The target was a terminase from Hyphomicrobiales.

Target sequence: MRGSRVRGRKPNEIAAGSSPIGTVPRPPAWLSADAKREWKRVAPILVERGHLEDADLSILANCCDAFGTMVAMARKIETEGATIPNARGELKRNPATGIKNEAAIRHKQLCAELGLTPVSRARSNFKVANDDDLSFLD

Starting minibinder: PSIREISEEILKEYGLSFEEYEFSKSLAIHFDINGEMFSLVLYRAKKPDEVIVQILGNDDNQEPEPVLKSDFKRLFKEFVEKMINR

Backbone model:
């Protein structure tokens, strides 16, 4: 069973009125490398939008974990094939396909809860060079 | 040169590909070293001669810290060399 905060009722510190996080939070250490890559790509988007508060961090971690699992299973399928022969040489479905599909569904659901756009479009709105908000880099 | 240009020059010097993402109040630059993705995130500091620097990796996660702009080139170059040689 998952975590102390989800069963039976909401925690009193749901953080109604919490301030948005203003800098990119570090990814949790338990996330896989693939999951941390997703975190580093999407957390800044949420920070920019003001859509990331402390209460959202577990959802973000689970979203990134689902992505990492999906990628790991995709690699396993690439190596092993979508079907695996049993002892009689009959082709059976690779179990990784189910795990990958379940992770993809979880990832989509958690992205929707976070209001995320697809990560492949995480290229920010690059504006004319030297927009006033980035002048501190000069 | 700007902090952005310095970052780009260092990454190019070491043959590293990178992607940049502009946000309204920050700049994120992503680059891979030896298969590990790093994110350099730059924010405005309180003092105009400083910049807030944050570098996120798999295990090497730095809190956002102000650094002098005059020190940035040396500090970022040292970081990149450290990660390449790890």
């Amino acid at each position: 069973m998952r975590g102390s905060r989800v069963r039976g009722r909401k925690p009193n510190e749901i953080a109604a009125g919490s301030s948005p996080i203003g800098t990119v939070p570090r990814p949790p250490a338990w996330l896989s490398a693939d999951a941390k890559r997703e975190w580093k790509r999407v957390a800044p988007i949420l920070v920019e939008r003001g859509h990331l508060e402390d209460a959202d961090l577990s959802i973000l971690a689970n979203c990134c974990d689902a992505f990492g699992t999906m990628v790991a299973m995709a690699r396993k399928i690439e190596t092993e094939g979508a079907t695996i022969p049993n002892a009689r040489g009959e082709l059976k479905r690779n179990p990784a396909t189910g795990i990958k599909n379940e992770a993809a569904i979880r990832h989509k659901q958690l992205c929707a809860e976070l209001g995320l756009t697809p990560v492949s479009r995480a290229r920010s709105n690059f504006k004319v060079a030297n927009d006033d908000d980035l002048s501190f880099l000069d | 040169p700007s902090i952005r240009e310095i970052s780009e020059e260092i990454l190019k010097e070491y043959g590293l590909s990178f992607e940049e993402y502009e946000f309204s109040k920050s700049l994120a630059i992503h680059f891979d070293i030896n298969g590990e993705m790093f994110s350099l995130v730059l924010y405005r500091a309180k003092k105009p001669d400083e910049v807030i620097v944050q570098i996120l990796g798999n295990d090497d996660n730095q809190e956002p810290e102000p650094v002098l702009k005059s020190d940035f080139k040396r500090l970022f170059k040292e970081f990149v060399e450290k990660m390449i040689n790890r």

Every structure and every effect on binding described here was computed by a predictive model, and none was measured.

Round 1 tried D32Q in the binder's second strand, where Asp32 formed a salt bridge with the target's Arg37. The variant scored far below the parent sequence, and the model could not place it reliably. Glutamine is longer and uncharged, so losing the charge pair was a likely cause.

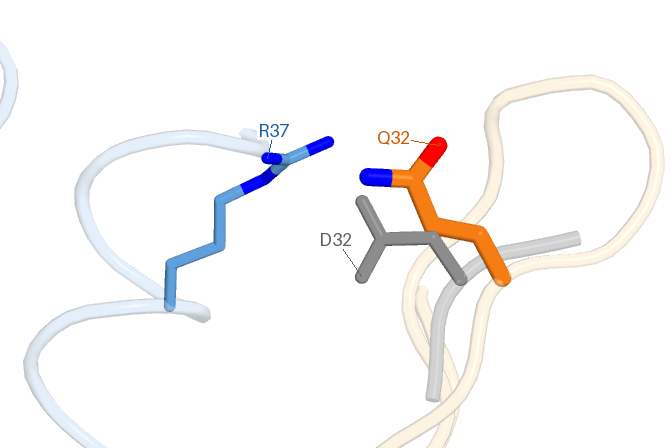
D32Q beside target Arg37, with the old side chain in gray, the new one in orange and the target in blue. The close-ups each come from a single predicted structure, whose polar contacts are dashed; a bond that most other predictions lack is treated as absent in the text.

In round 2, Y43Q replaced a third-strand tyrosine that lay against target Thr23 and hydrogen-bonded to the backbone of Val24. Binding was predicted to be much weaker, with no dependable arrangement of the two chains. Glutamine can donate a hydrogen bond, but probably lacked the ring's reach and surface.

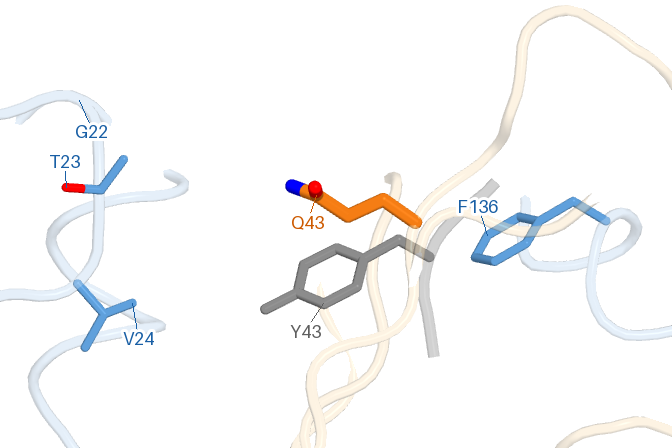
Y43Q with target Thr23, Val24 and Phe136.

Round 3 made N58E, at a loop asparagine that touched target Lys36 and shared hydrogen bonds with Lys36 and Lys40. It was far inferior by the score, and its placement was uncertain. An acid might seem to suit two lysines, but asparagine's compact geometry may have mattered more.

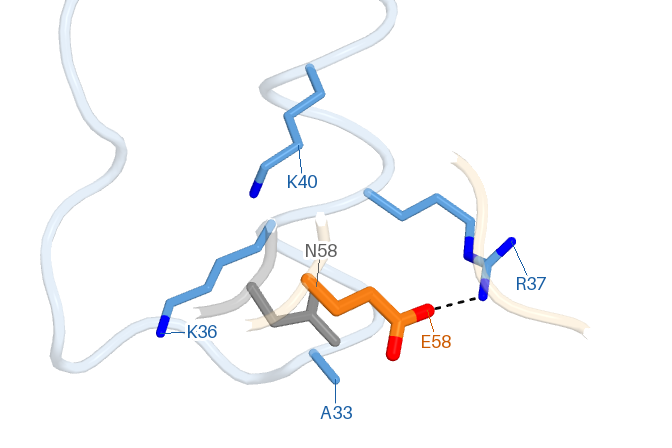
N58E among target Ala33, Lys36, Arg37 and Lys40.

Round 4 tested Y43F, keeping the ring that met target Thr23 and removing the hydroxyl available to Val24. This variant underperformed badly in silico and had no clear binding mode. Together with round 2, that suggested the position needed both ring and hydroxyl.

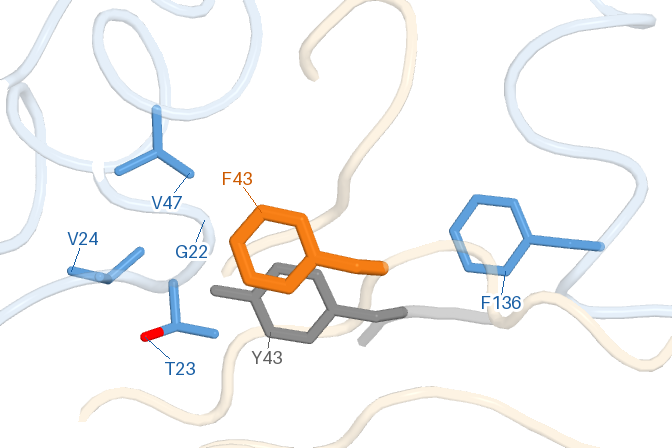
Y43F with target Thr23, Val24, Val47 and Phe136.

Round 5 combined E20L+E22F+N61I. Binder Glu20 had no consistent partner, Glu22 rested on target Leu134, and Asn61 on target Arg26. The set was predicted to destabilize the complex greatly, leaving no trustworthy contacts to inspect. All three substitutions traded polar for hydrophobic side chains, but none could be blamed individually.

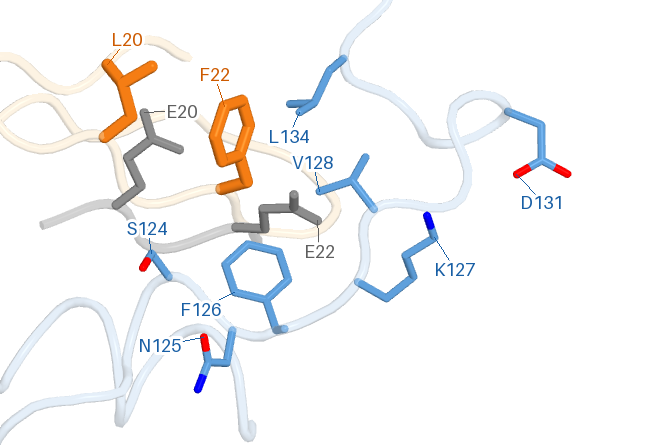
E20L and E22F near target Phe126, Val128, Asp131 and Leu134.

In round 6, D59L changed a loop aspartate that made a salt bridge with target Lys36. The result scored far below the parent sequence and did not dock convincingly. Leucine presumably offered nothing to replace the charge pairing.

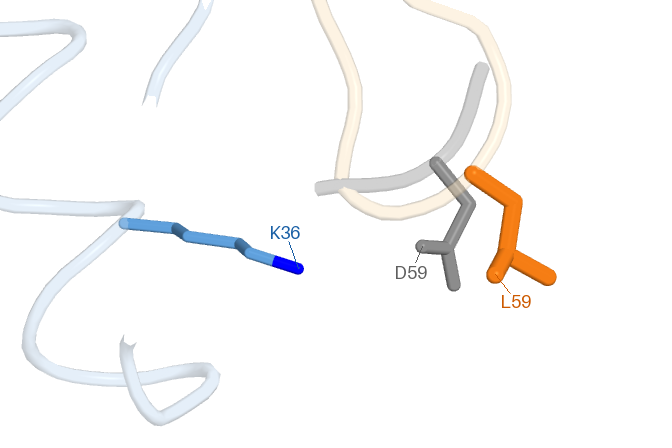
D59L beside target Lys36.

Round 7 brought I3M+R4K+F23I. In the binder's first helix, Ile3 held target Leu137 through packing and a backbone hydrogen bond, while Arg4 only grazed it. The loop residue Phe23 sat against target Pro44, Ile45 and Glu48. The variant was predicted to bind much more weakly. Its structure on the target was uncertain, and this round alone could not separate the three effects.

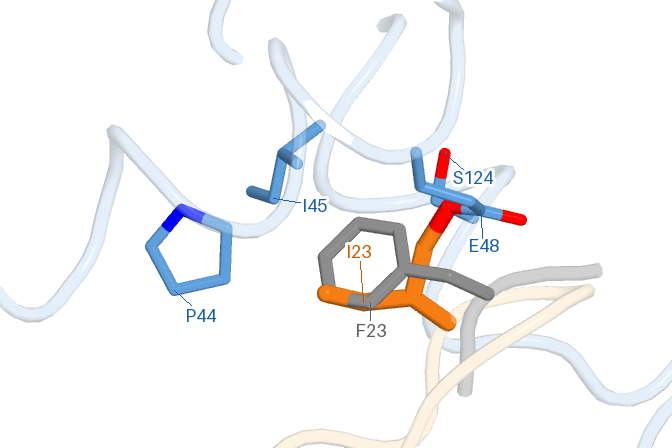
F23I, from the triple substitution, with target Pro44, Ile45 and Glu48.

Round 8 tried R44W, at a loop arginine lying against target Phe136. By the score it was far inferior, with no settled position on the target. Although aromatic rings can stack, a rigid indole may have been too bulky where a flexible chain had fitted.

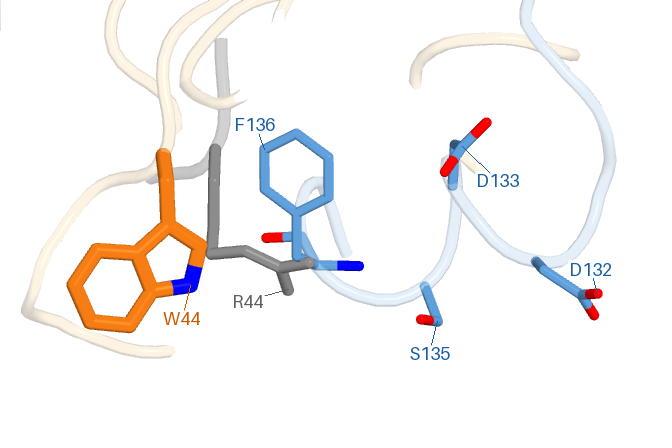
R44W near target Asp132, Asp133 and Phe136.

Round 9 isolated F23I, at the ring that covered target Pro44, Ile45 and Glu48. It too underperformed heavily in silico and could not be placed with confidence. A shorter, branched side chain probably covered this helical surface poorly, which could have been enough to account for round 7.

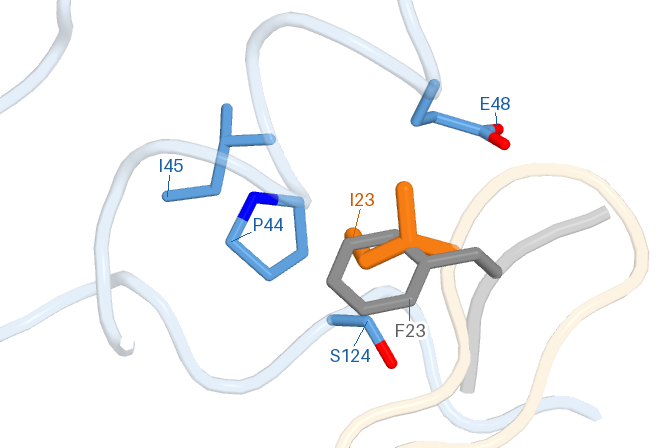
F23I overlaid on the parent sequence's pose, with target Pro44, Ile45 and Glu48.

In round 10, E36D shortened a third-strand glutamate that had no lasting contact with the target. The substitution was predicted to destabilize the complex severely, and no reliable binding mode emerged. The contacts did not explain this result.

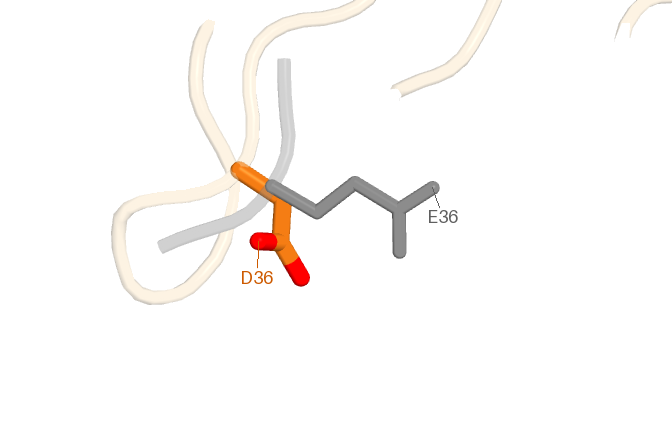
E36D, with no target residue close enough to be drawn.

Round 11 made S39D on the same strand, where Ser39 nestled against target Lys40. It scored far below the parent sequence, again without a credible docked structure. Despite the nearby positive charge, there may have been too little room or water for a carboxylate.

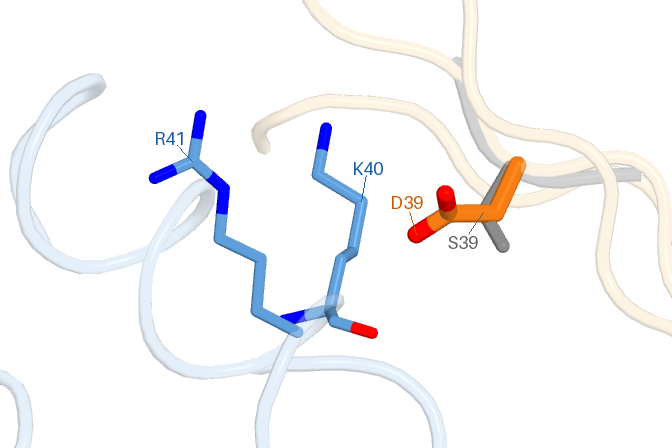
S39D overlaid on the parent sequence's pose, with target Lys40 and Arg41.

Round 12 tested M37N, also on that strand. Met37 leaned on target Arg37 and Lys40 and made a backbone hydrogen bond to the latter. The variant was predicted to bind more tightly and became the parent sequence. Asn37 kept the Arg37 contact and the backbone bond, and exchanged packing on Lys40 for another hydrogen bond to it. Binder His30 also met Lys40, while Asn58 shifted its packing from target Lys36 to Ala33. A small polar amide plausibly suited this charged helix better than methionine.

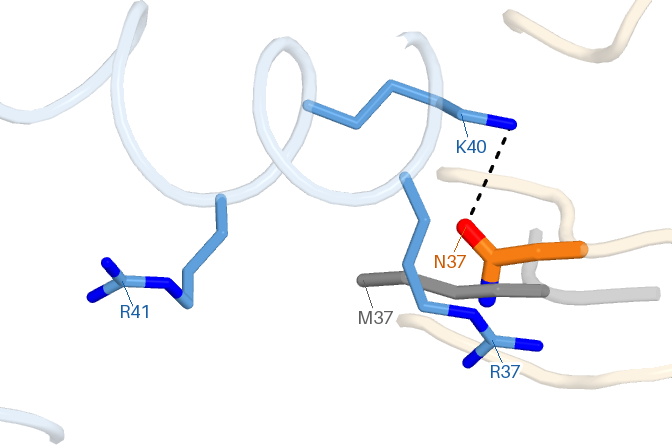
M37N with target Arg37, Lys40 and Arg41.

In round 13, F38A removed the neighboring binder ring, which only brushed target Lys40. It was far inferior to the new parent sequence by the score. Ala38 remained marginally in touch with Lys40, and binder Asn58 lost its contact with target Ala33. So small an interface change suggested that the ring supported the binder's own fold.

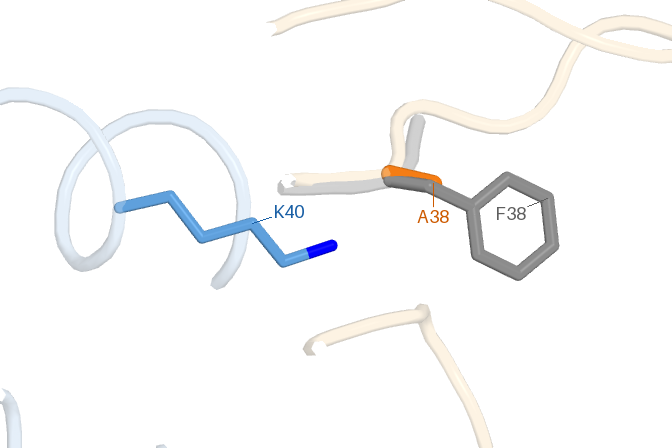
F38A beside target Lys40.

Round 14 tried G57S, at a loop glycine in faint contact with target Lys36 and Lys40. Much weaker binding was predicted. Ser57 just skimmed Lys40, and binder Asn58 actually gained packing on Lys36 and a hydrogen bond to Lys40. Those contacts did not account for the drop; perhaps the loop needed glycine's backbone freedom.

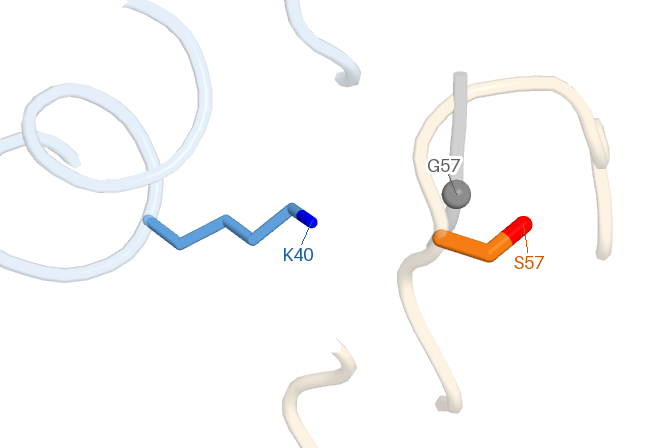
G57S beside target Lys40.

Round 15 made Y21Q in the first strand, where Tyr21 rested against target Ala122. It outperformed the parent sequence in silico and was carried forward with M37N. Gln21 hydrogen-bonded to the backbone of target Arg41, while binder His30 let go of target Lys40. The directed polar bond was probably worth more than the ring's contact with a small alanine.

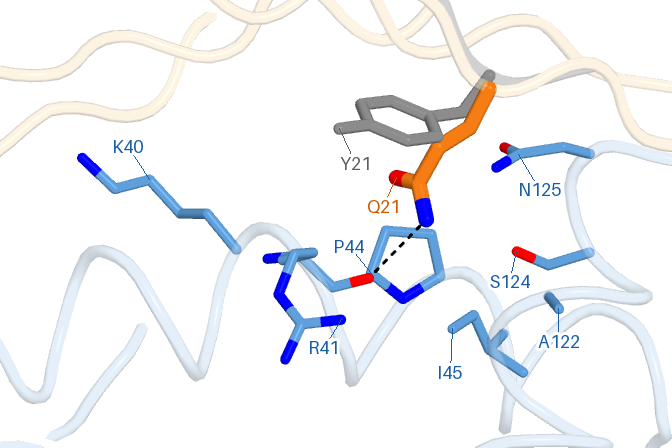
Y21Q with target Lys40, Arg41, Pro44 and Ala122.

Round 16 combined S2T+I3E+Y43R. Binder Ser2 lightly touched target Leu137 and Asp138, Ile3 gripped Leu137, and Tyr43 engaged Thr23 and Val24. The combination scored far below the parent sequence and yielded no well-defined complex. Either an acid beside the target's leucine or the loss of the tyrosine could have been responsible.

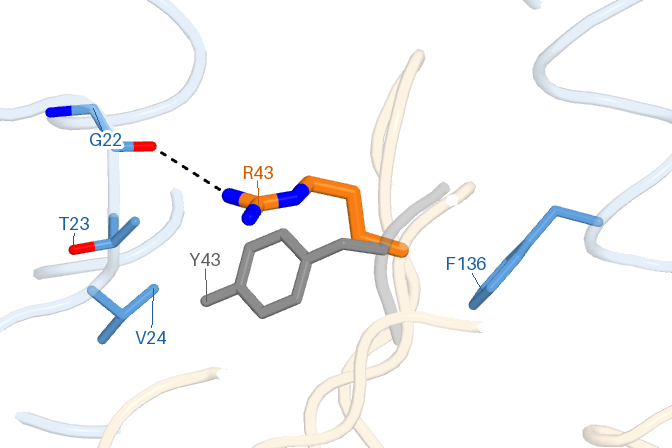
Y43R with target Thr23, Val24 and Phe136.

Round 17 introduced E22V+S26M+R44K. Binder Glu22 lay on target Leu134, Ser26 scarcely reached Leu134 and Phe136, and Arg44 contacted Phe136 while hydrogen-bonding to the backbone of Asp133. The set was predicted to stabilize the complex and was kept. Val22 retained the Leu134 contact, and Lys44 stayed on Phe136 without the hydrogen bond. Met26 settled against target Pro44, Val47 and Glu48, and binder Leu56 regained contact with target Arg26. Added hydrophobic packing was a plausible reason, though no substitution was tested alone.

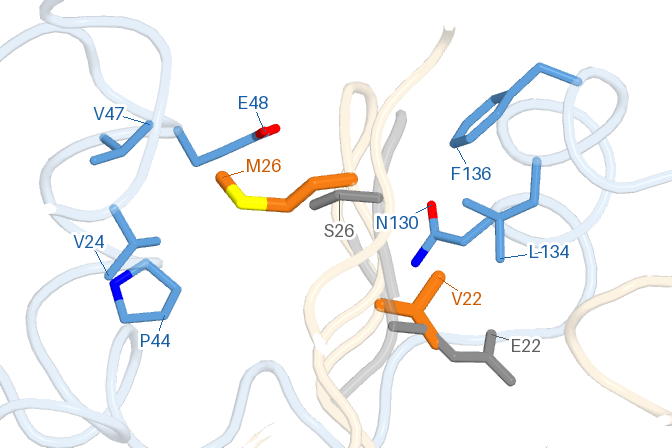
E22V and S26M with target Pro44, Val47, Glu48 and Leu134.

The best design in the series carried Y21Q+E22V+S26M+M37N+R44K. It scored far above the start, and its interface was predicted with confidence.

Final sequence: PSIREISEEILKEYGLSFEEQVFSKMLAIHFDINGENFSLVLYKAKKPDEVIVQILGNDDNQEPEPVLKSDFKRLFKEFVEKMINR

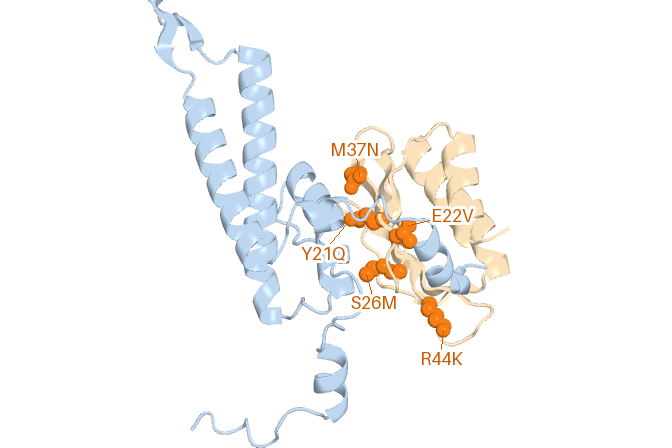
The final complex, with the target in pale blue, the binder in pale orange and side chains that differ from the start as orange spheres.

Against the target's basic stretch from Lys36 to Arg41, the predictions favored compact polar binder residues: acids at 32 and 59, asparagine at 37 and 58, serine at 39 and glutamine at 21. The case for Asp59 rested on the starting design, since its salt bridge was absent from the final model. Farther along that helix, target Pro44 to Glu48 suited hydrophobic partners, namely Phe23 and probably Met26. Target Thr23 and Val24 were best matched by tyrosine at binder position 43. The target's Leu134, Phe136 and Leu137 were covered by nonpolar binder side chains at 3, 22, 27, 42 and 51, along with a flexible lysine or arginine at 44.

The predictions argued against adding acids at binder positions 39 or 58 simply because lysines were near, and against a bulky ring at 44. They also favored leaving binder Glu36, Phe38 and Gly57 alone, even though these made little or no contact with the target.